# Tuning an antibody Fv against the RQC P-site tRNA stabilizing factor

The target is the bacterial RQC P-site tRNA stabilizing factor: MRLDKYLKVSRIIKRRTIANELCDAKHVSVNGKVQRASYDVKEGDVIEIRMGERIIKVQVLNVLEHATKVNANEMYKPL

The starting Fv, numbered sequentially along each chain: VH: EVKLLESGGGLVQPGGSQKLSCAASGFTFSKYFMSWVRQAPGKGLEWIGEIYPKNGQTNYTPSLKDKFIISRDNAKNTLYLQMSKVRSEDTALYYCARVQLKGFSYWGQGTTLTVSS VL: DIVMTQAAFSNPVTLGTSASISCRSSKSLALNDDLTLLYWYLQKPGQSPQLLIYQASNRFSGVPDRFSSSGSGTDFTLRISRVEAEDVGVYYCAQFLEAPYTFGGGTKLEIK

Modelled complex:
């Protein structure tokens, strides 16, 4: 699953266009490496998102193509 | 029924080592992050660290990461805490906890480590 | 590290009345607009902690509806309506937004 799609489906970032813009602006890293919106997200990945002064760090628990609010909440764990 | 049972506490001399165990039952242990939390006598709760079920990746309170090693054996449904170079301030009740809903849903009864001075 | 602040004691309460326990965090616990990673635990005398409230406002399975939590950002309140003798213990707030995960110092609920 693309990184921008993962962030949207997991509801970490509400809008996919915003997730894509954060990746293009190099504010998203995976396992310590800045990644593009097209990066293929895997279970166990550590995603870090810089949003101004705020940093969101999560571990990917699973990757679901379609998620309800409940299932989306289970896709990651904050670190 | 979810059950967590800690063991391996007791009296340890300063500078010594100890390994605590947590036996898990009533759930699929291999699917959950597990944590260790301690409570010094008359004090509040202190998070020690956690371990990811699939790859064994760990995360610790920074001041404790050089003293404590968390490990797990998914085949035995057991969580471990290896402690080294213990000091009197490590005297505490040590709990294991299951991570669920991004927090700790179930806790064991705790096992007491006492470091003699 | 995120500091969680609680008063050590609540005002003693009469059985059947309401109690409130406050918690303040040193930074916002909101991960996003929909998720705030604030948790409440009760430790009854001689027992391990038990989960009451998860993700700021949700009661954990088996927790009576007389327990509720409100607040946002950095200020949170646990409310207990119709306090019962079994509610005696120490209440901890905790954050799981970022490691190291941290607990408040605990607030002891006392009955008059």
């Amino acid at each position: 699953m693309r990184l921008d799609k993962y962030l949207k489906v997991s509801r970490i970032i509400k809008r996919r266009t915003i997730a894509n813009e954060l990746c293009d602006a190099k504010h998203v890293s995976v396992n310590g490496k800045v990644q593009r919106a097209s990066y293929d997200v895997k279970e166990g990945d550590v995603i870090e998102i810089r949003m101004g002064e705020r940093i969101i760090k999560v571990q990917v628990l699973n990757v679901l193509e379609h998620a309800t609010k409940v299932n989306a909440n289970e896709m990651y764990k904050p670190l | 029924e979810v059950k967590l049972l800690e063991s391996g506490g007791g009296l340890v001399q300063p500078g010594g080592s100890q390994k605590l165990s947590c036996a898990a039952s009533g759930f699929t242990f291999s699917k959950y992050f597990m944590s260790w939390v301690r409570q010094a006598p008359g004090k509040g709760l202190e998070w020690i660290g956690e371990i990811y079920p699939k790859n064994g990746q760990t995360n610790y309170t920074p001041s404790l990461k050089d003293k404590f090693i968390i490990s797990r054996d998914n085949a035995k449904n057991t969580l471990y805490l290896q402690m080294s170079k213990v000091r009197s301030e490590d005297t505490a009740l040590y709990y294991c906890a299951r991570v669920q809903l991004k927090g700790f849903s179930y806790w064991g009864q705790g096992t007491t480590l006492t470091v003699s001075s | 590290d995120i500091v969680m602040t609680q008063a050590a004691f609540s005002n003693p309460v009469t059985l059947g009345t309401s109690a409130s326990i406050s918690c303040r965090s040193s930074k916002s616990l909101a991960l996003n607009d929909d998720l705030t990673l604030l948790y409440w635990y009760l430790q009854k005398p001689g027992q391990s902690p038990q989960l009451l409230i998860y993700q700021a406002s949700n009661r954990f399975s088996g927790v009576p509806d007389r327990f509720s939590s409100s607040g946002s950002g950095t200020d949170f309140t646990l409310r207990i309506s119709r306090v019962e003798a079994e509610d005696v213990g120490v209440y901890y707030c905790a954050q799981f937004l970022e490691a190291p995960y941290t607990f408040g110092g605990g607030t002891k609920l006392e009955i008059k």

All structures and binding outcomes here come from computation, not from measurement.

## 1. VL L31->D

What happens when VL L31->D puts a charge in CDR-L1?

Prediction: Computed binding drops sharply. VL L31 rests against target I56 and P78 and hydrogen-bonds through its backbone to target R54. With aspartate, the Fv has no reliable placement, plausibly because a carboxylate is costly to bury against nonpolar residues. The starting design remains the reference, the best design so far.

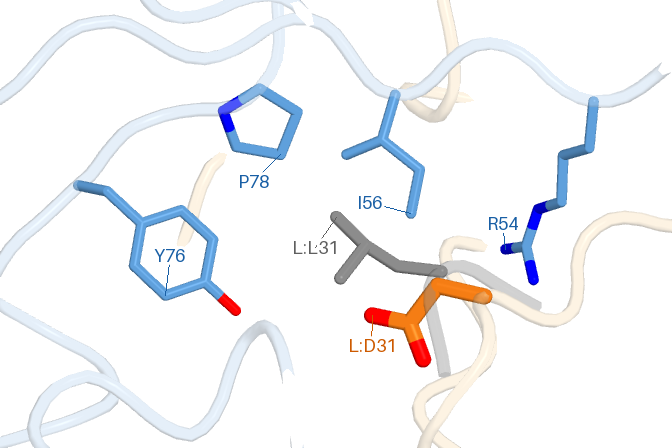
VL L31->D is overlaid on the earlier pose, with the old side chain gray, the new one orange, and target R54, I56, Y76 and P78 blue. Here and below, any dashes link polar atoms that lie close in one sampled model; some don't hold up in repeat predictions, and the text doesn't count them.

## 2. VH F33->K, VH K102->N, VL L35->V

How do VH F33->K, VH K102->N and VL L35->V fare together?

Prediction: This candidate is expected to be a much weaker binder. In the reference, VH F33 lies against target L61 and K77, VH K102 hydrogen-bonds to target N73 and the Y76 backbone, and VL L35 grazes that same pair. The new complex is too uncertain to interpret, and no single mutation can be blamed.

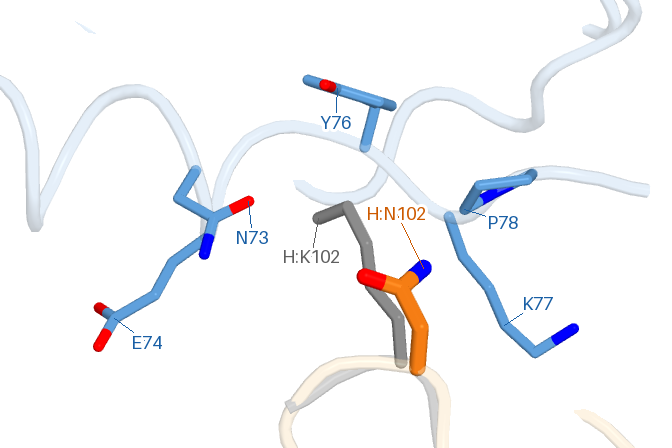
VH K102->N is overlaid on the earlier pose, near target N73, E74, Y76, K77 and P78.

## 3. VH K102->H

What does a ring do in CDR-H3, through VH K102->H?

Prediction: It comes out ahead. Histidine gives up lysine's hydrogen bonds to the target backbone, but still bonds to target N73 and now nestles against it as well as Y76 and P78. That fit may outweigh losses elsewhere, including the bond from VL Y101 to target K77. This candidate becomes the reference.

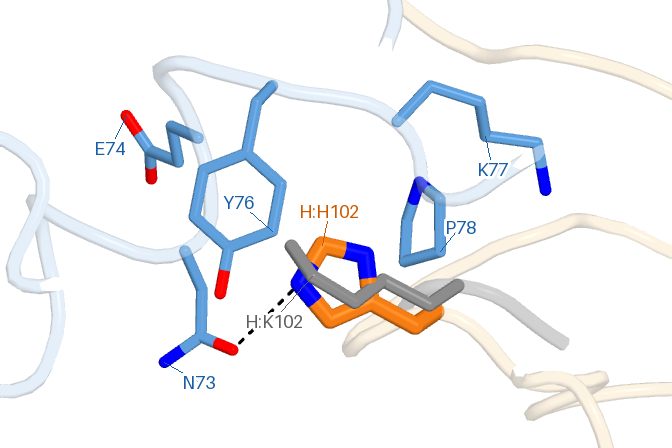
VH K102->H is shown with target N73, E74, Y76, K77 and P78.

## 4. VH L101->G

What follows from removing the neighboring side chain with VH L101->G?

Prediction: Computed binding goes down. The leucine has no lasting target contact, and glycine only brushes target N73. However, hydrogen bonds from VH H102 to target N73 and from VL A99 to target L79 disappear, suggesting an indirect effect on loop shape.

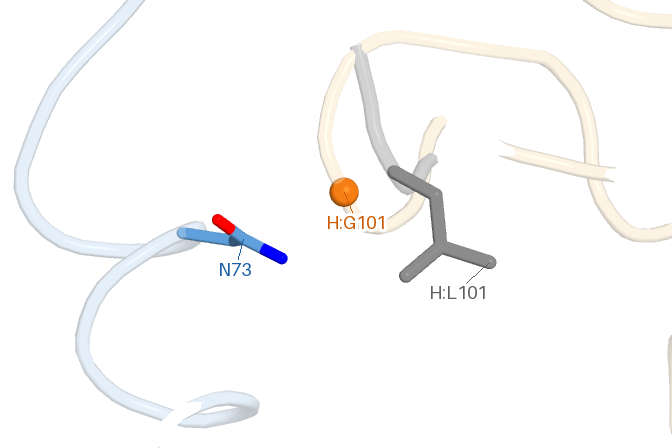
VH L101->G appears beside target N73.

## 5. VL L31->F

How does a larger hydrophobic residue, VL L31->F, compare?

Prediction: The mutation is predicted to boost binding. In the reference, leucine contacts target I56 and Y76, while phenylalanine also reaches V58 and P78, probably filling this nonpolar patch better. VL D33 gains a salt bridge to target R54, and VL Y101 switches its hydrogen bond from the target's P78 backbone to K77, although VL A99 loses its bond to target L79. VL F31 is carried forward.

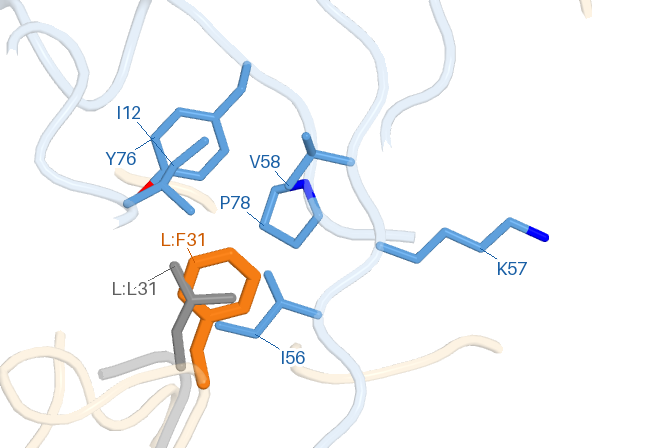
VL L31->F is shown among target I12, I56, K57, V58, Y76 and P78.

## 6. VL N32->D

Does swapping an amide for an acid, VL N32->D, matter?

Prediction: The candidate falls far behind. VL N32 hydrogen-bonds to the backbone of target R11 and I12, whereas the aspartate version yields no dependable complex. A likely reason is that asparagine's side chain can donate hydrogen bonds to backbone carbonyls and aspartate's cannot.

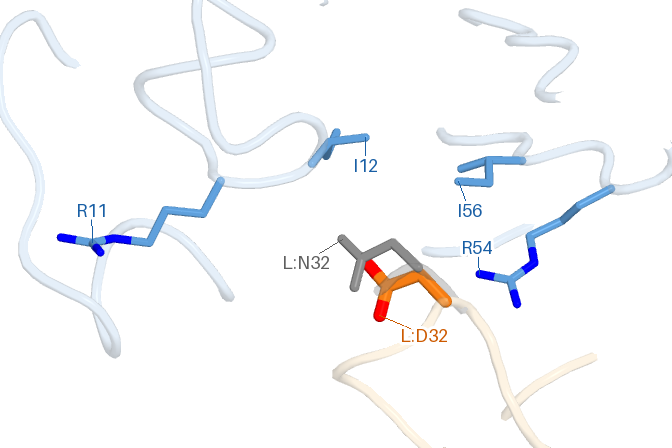
VL N32->D appears with target R11, I12, R54 and I56.

## 7. VL D34->S, VL L97->I, VL Y101->R

What is the joint effect of VL D34->S, VL L97->I and VL Y101->R?

Prediction: The combination is expected to hurt. Serine removes the salt bridge from VL D34 to target K14, while VL I97, like leucine, only skims target P78 and L79. VL R101 bonds to the target's P78 backbone but replaces a hydrogen bond to target K77 with a nearby like charge. Either charge change could offset the hydrogen bonds gained elsewhere.

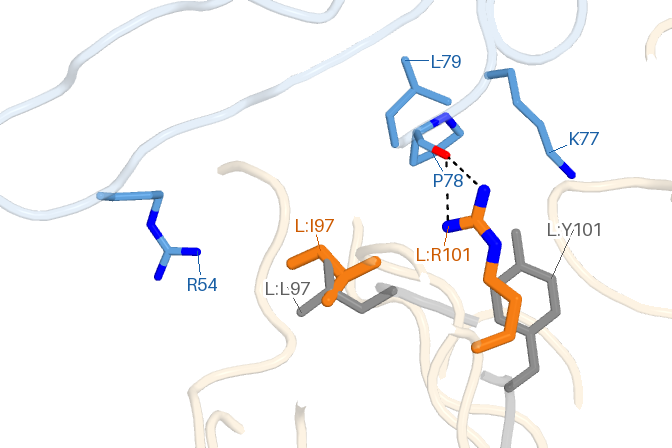
VL Y101->R and VL L97->I are drawn with target R54, K77, P78 and L79.

## 8. VL L97->M

What about the conservative exchange VL L97->M?

Prediction: Computed binding falls steeply. Both side chains make only glancing contact with target P78 and L79, so local contacts do not explain the drop. Elsewhere, some contacts form, but the links from VL D33 to target R54 and from VL Y101 to target K77 are among those lost.

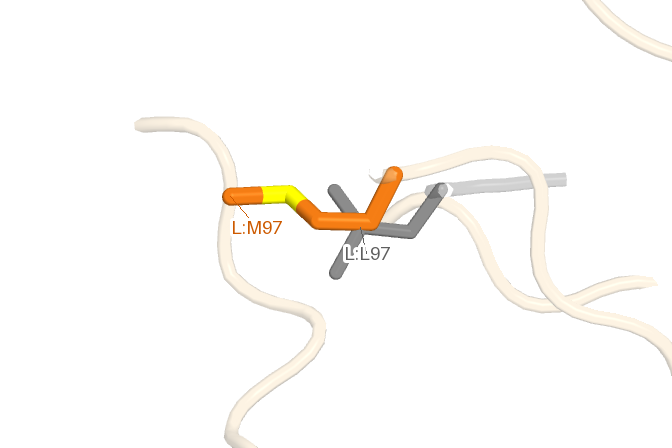
VL L97->M is shown with no target residue near enough to draw.

## 9. VL L35->W

How does the interface respond to the bulk of VL L35->W?

Prediction: A much weaker binder is expected. Leucine grazes target Y76, whereas tryptophan presses against target N73, and VH H102 gains a bond to that residue's backbone. Meanwhile VL D33 loses its salt bridge to target R54, perhaps because the large ring shifts CDR-L1.

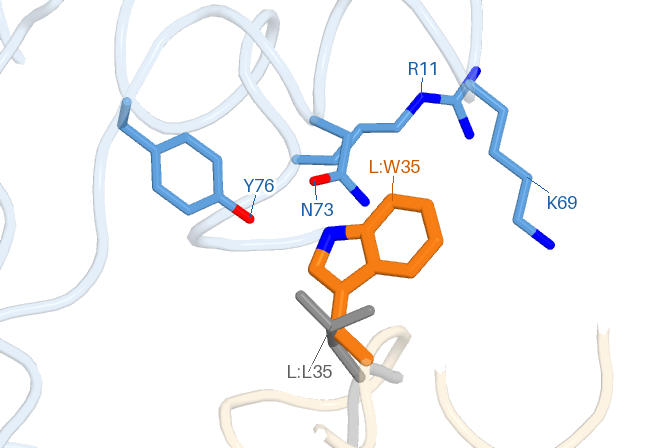
VL L35->W appears with target R11, K69, N73 and Y76.

## 10. VH F33->Y

What does the added hydroxyl of VH F33->Y do?

Prediction: It is predicted to diminish binding. The ring stays against target L61 and K77 and adds a hydrogen bond to target Q59. Yet VH Y52 loses its own bond to Q59, so the gain looks like a trade, and the salt bridge from VL D33 to target R54 also goes.

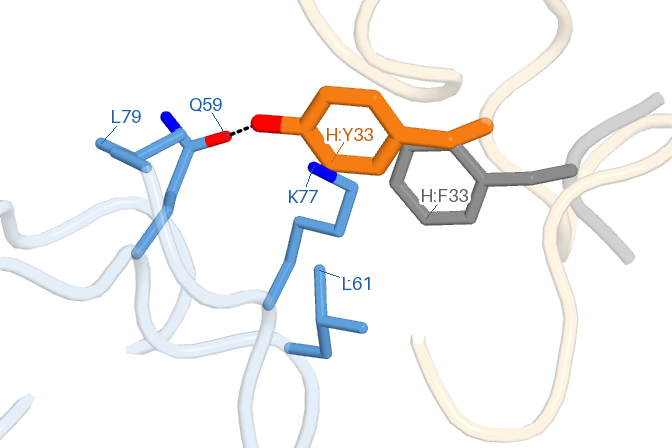
VH F33->Y is drawn with target Q59, L61, K77 and L79.

## 11. VH L101->G, VL L97->R, VL E98->K

Where does combining VH L101->G, VL L97->R and VL E98->K lead?

Prediction: Computed binding goes up. Both leucines have only marginal contacts, whereas the VH G101 backbone hydrogen-bonds to target E74 and VL R97 bonds to the backbone of target L79. VL residue 98 makes no stable contact in either form. VH H102 moves its bond to the backbone of target N73, and VL Q55 loses its bond to that residue.

The glycine alone comes out behind in candidate 4, so context appears to matter, and no single mutation can take the credit. All three enter the reference.

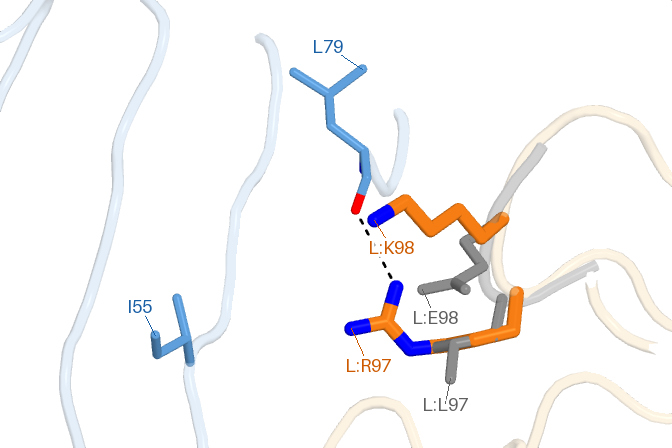
VL L97->R and VL E98->K are shown with target I55 and L79.

## 12. VH E50->P, VL D33->S, VL Y101->E

How do VH E50->P, VL D33->S and VL Y101->E compare with this reference?

Prediction: They come out far behind. The salt bridges from VH E50 to target K77 and from VL D33 to target R54 vanish. VL E101, despite its complementary charge, hardly reaches target K77, to which the tyrosine hydrogen-bonds. Any of these losses may contribute.

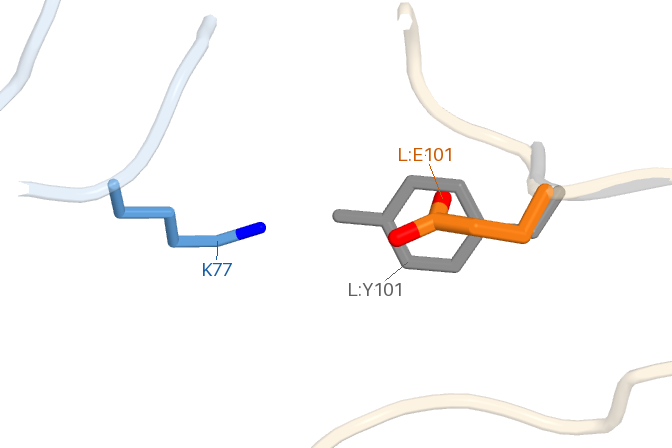
VL Y101->E appears beside target K77.

## 13. VH H102->R

What happens with a long, positive side chain, VH H102->R?

Prediction: It is expected to hurt badly. Histidine fits against target N73, Y76 and P78 and bonds to the N73 backbone, while arginine retains only the P78 contact. Since lysine also trails histidine, a compact ring seems to suit this site better than a flexible cation.

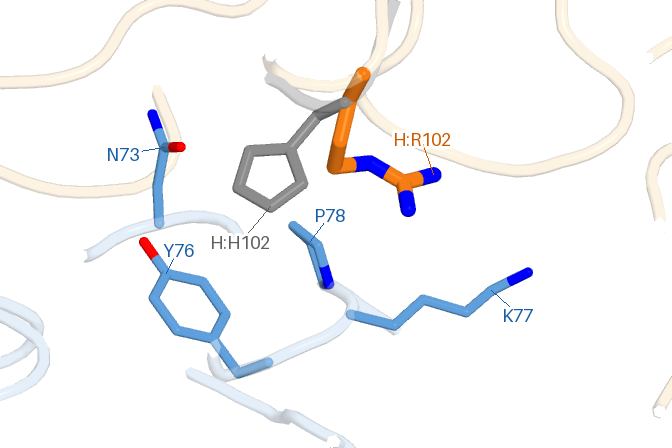
VH H102->R is drawn with target N73, Y76, K77 and P78.

## 14. VH H102->V

What about a small, nonpolar side chain, VH H102->V?

Prediction: Computed binding again drops sharply. Valine keeps only the contact with target P78, and VH G101 loses its bond to target E74. Compactness alone seems insufficient without histidine's flat face and hydrogen-bonding ability.

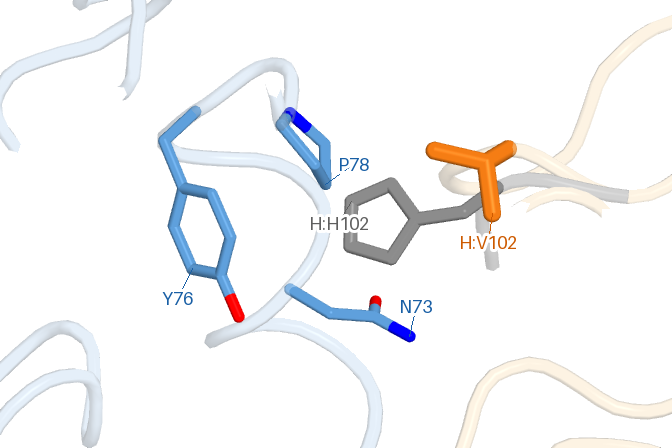
VH H102->V appears with target N73, Y76 and P78.

## 15. VL F31->I, VL L35->G, VL Y101->R

What results from VL F31->I, VL L35->G and VL Y101->R?

Prediction: The set is predicted to diminish binding greatly. VL I31 merely skims the patch that phenylalanine covers, and VL G35 gives up light contacts with target N73 and Y76. VL R101 again places positive charge near target K77, while VH Y52 loses its hold on target Q59 and K77. New hydrogen bonds do not appear to compensate, though the mutations' effects cannot be separated.

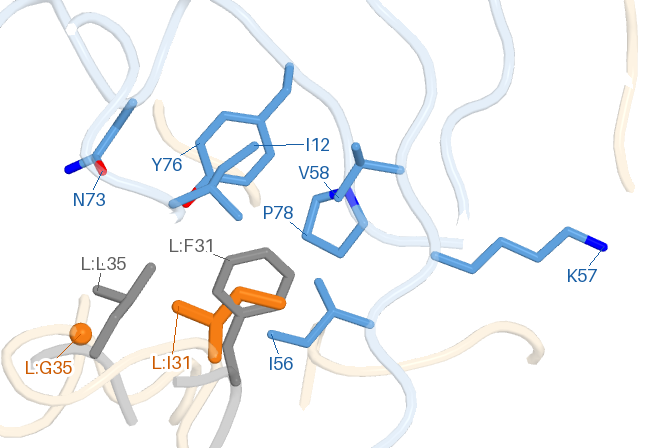
VL F31->I and VL L35->G are shown with target I12, I56, K57, V58, N73, Y76 and P78.

## 16. VH Q57->L

What is the effect of VH Q57->L in CDR-H2?

Prediction: Computed binding is about the same. Glutamine only brushes target Q59 and leucine makes no lasting contact, so little seems to be at stake. The reference keeps VH Q57.

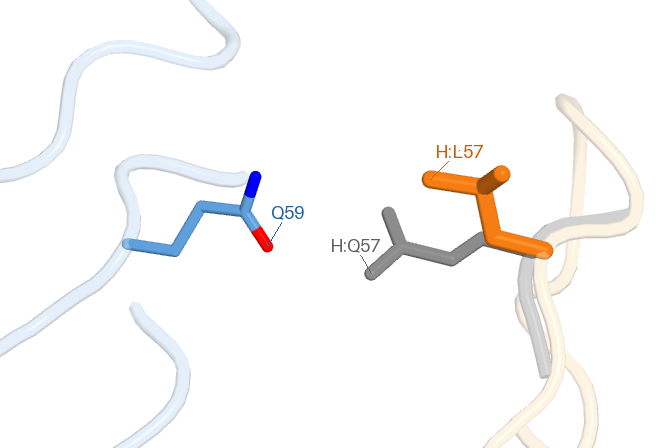
VH Q57->L appears beside target Q59.

## 17. VH F33->W

How does the larger ring of VH F33->W fare?

Prediction: This candidate is expected to be a weaker binder. Tryptophan meets target L61 and K77 as phenylalanine does, but VH Y52 loses contact with target K77. As with tyrosine here, extra bulk may disturb that neighbor.

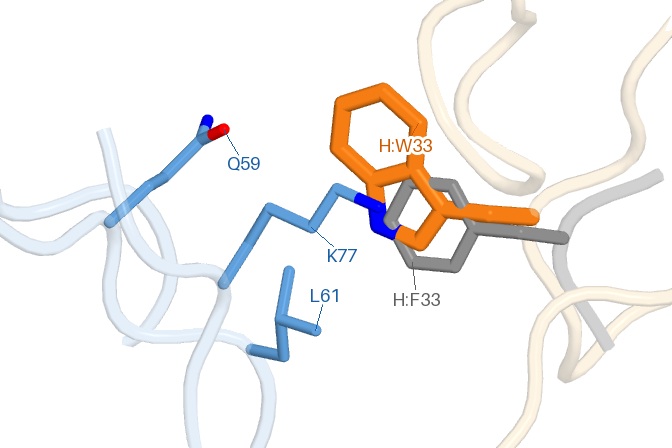
VH F33->W is drawn with target Q59, L61 and K77.

## 18. VL L37->Y

What changes with VL L37->Y?

Prediction: Computed binding goes down. Tyrosine preserves leucine's contact with target P78 and adds a hydrogen bond to target Y76. However, VH H102 no longer rests on target Y76 and VH G101 loses its bond to target E74, suggesting that the ring crowds CDR-H3.

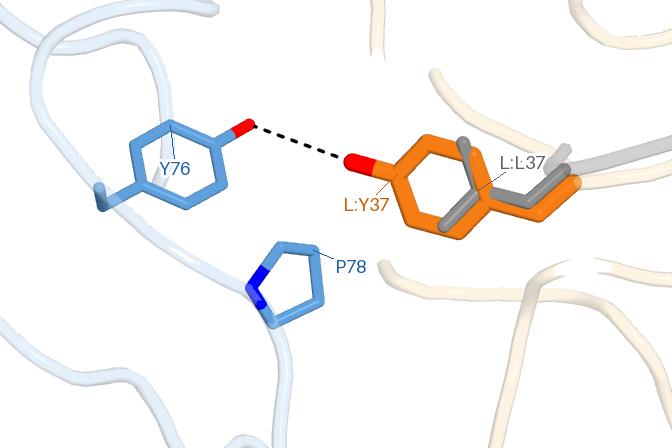
VL L37->Y is shown with target Y76 and P78.

## What this target wants from a binder

Candidate 11 is the best overall, far ahead of the start in the prediction. It carries VH L101->G, VH K102->H, VL L31->F, VL L97->R and VL E98->K.

Its sequence: VH: EVKLLESGGGLVQPGGSQKLSCAASGFTFSKYFMSWVRQAPGKGLEWIGEIYPKNGQTNYTPSLKDKFIISRDNAKNTLYLQMSKVRSEDTALYYCARVQGHGFSYWGQGTTLTVSS VL: DIVMTQAAFSNPVTLGTSASISCRSSKSLAFNDDLTLLYWYLQKPGQSPQLLIYQASNRFSGVPDRFSSSGSGTDFTLRISRVEAEDVGVYYCAQFRKAPYTFGGGTKLEIK

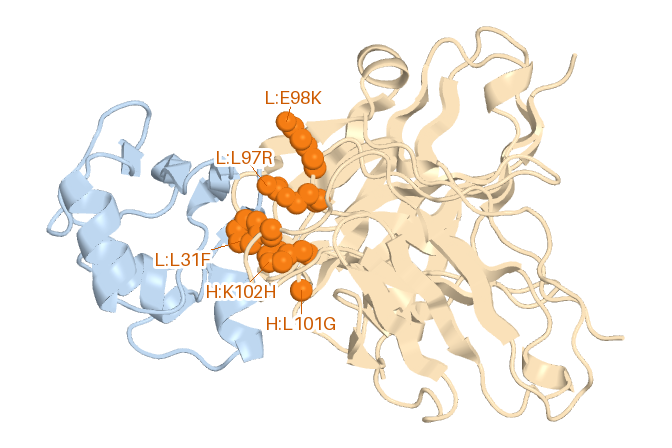
The whole final complex shows the target in pale blue, the binder in pale orange, and side chains that differ from the start as orange spheres.

The predictions favor rings around target Y76 and P78: phenylalanine at VL 31, which also covers target I12, I56 and V58, and histidine at VH 102, which also engages target N73. Single mutations support both choices, as well as an amide at VL 32 facing the backbone of target R11 and I12.

The favored design meets the target's positive charges with acids, VH E50 for target K77 and VL D33 for target R54, while VL Y101 also bonds to target K77. VH G101 and VL R97 add bonds to target E74 and L79, respectively. Support for these choices is less direct, since it comes mainly from combined mutations.

The predictions disfavor aspartate at VL 31 or 32, arginine or valine at VH 102, methionine at VL 97 and, more tentatively, positive charge beside target K77. They also favor keeping VH F33, VL L35 and VL L37 over the larger aromatics tried, which cost neighboring residues their contacts even when making new ones of their own.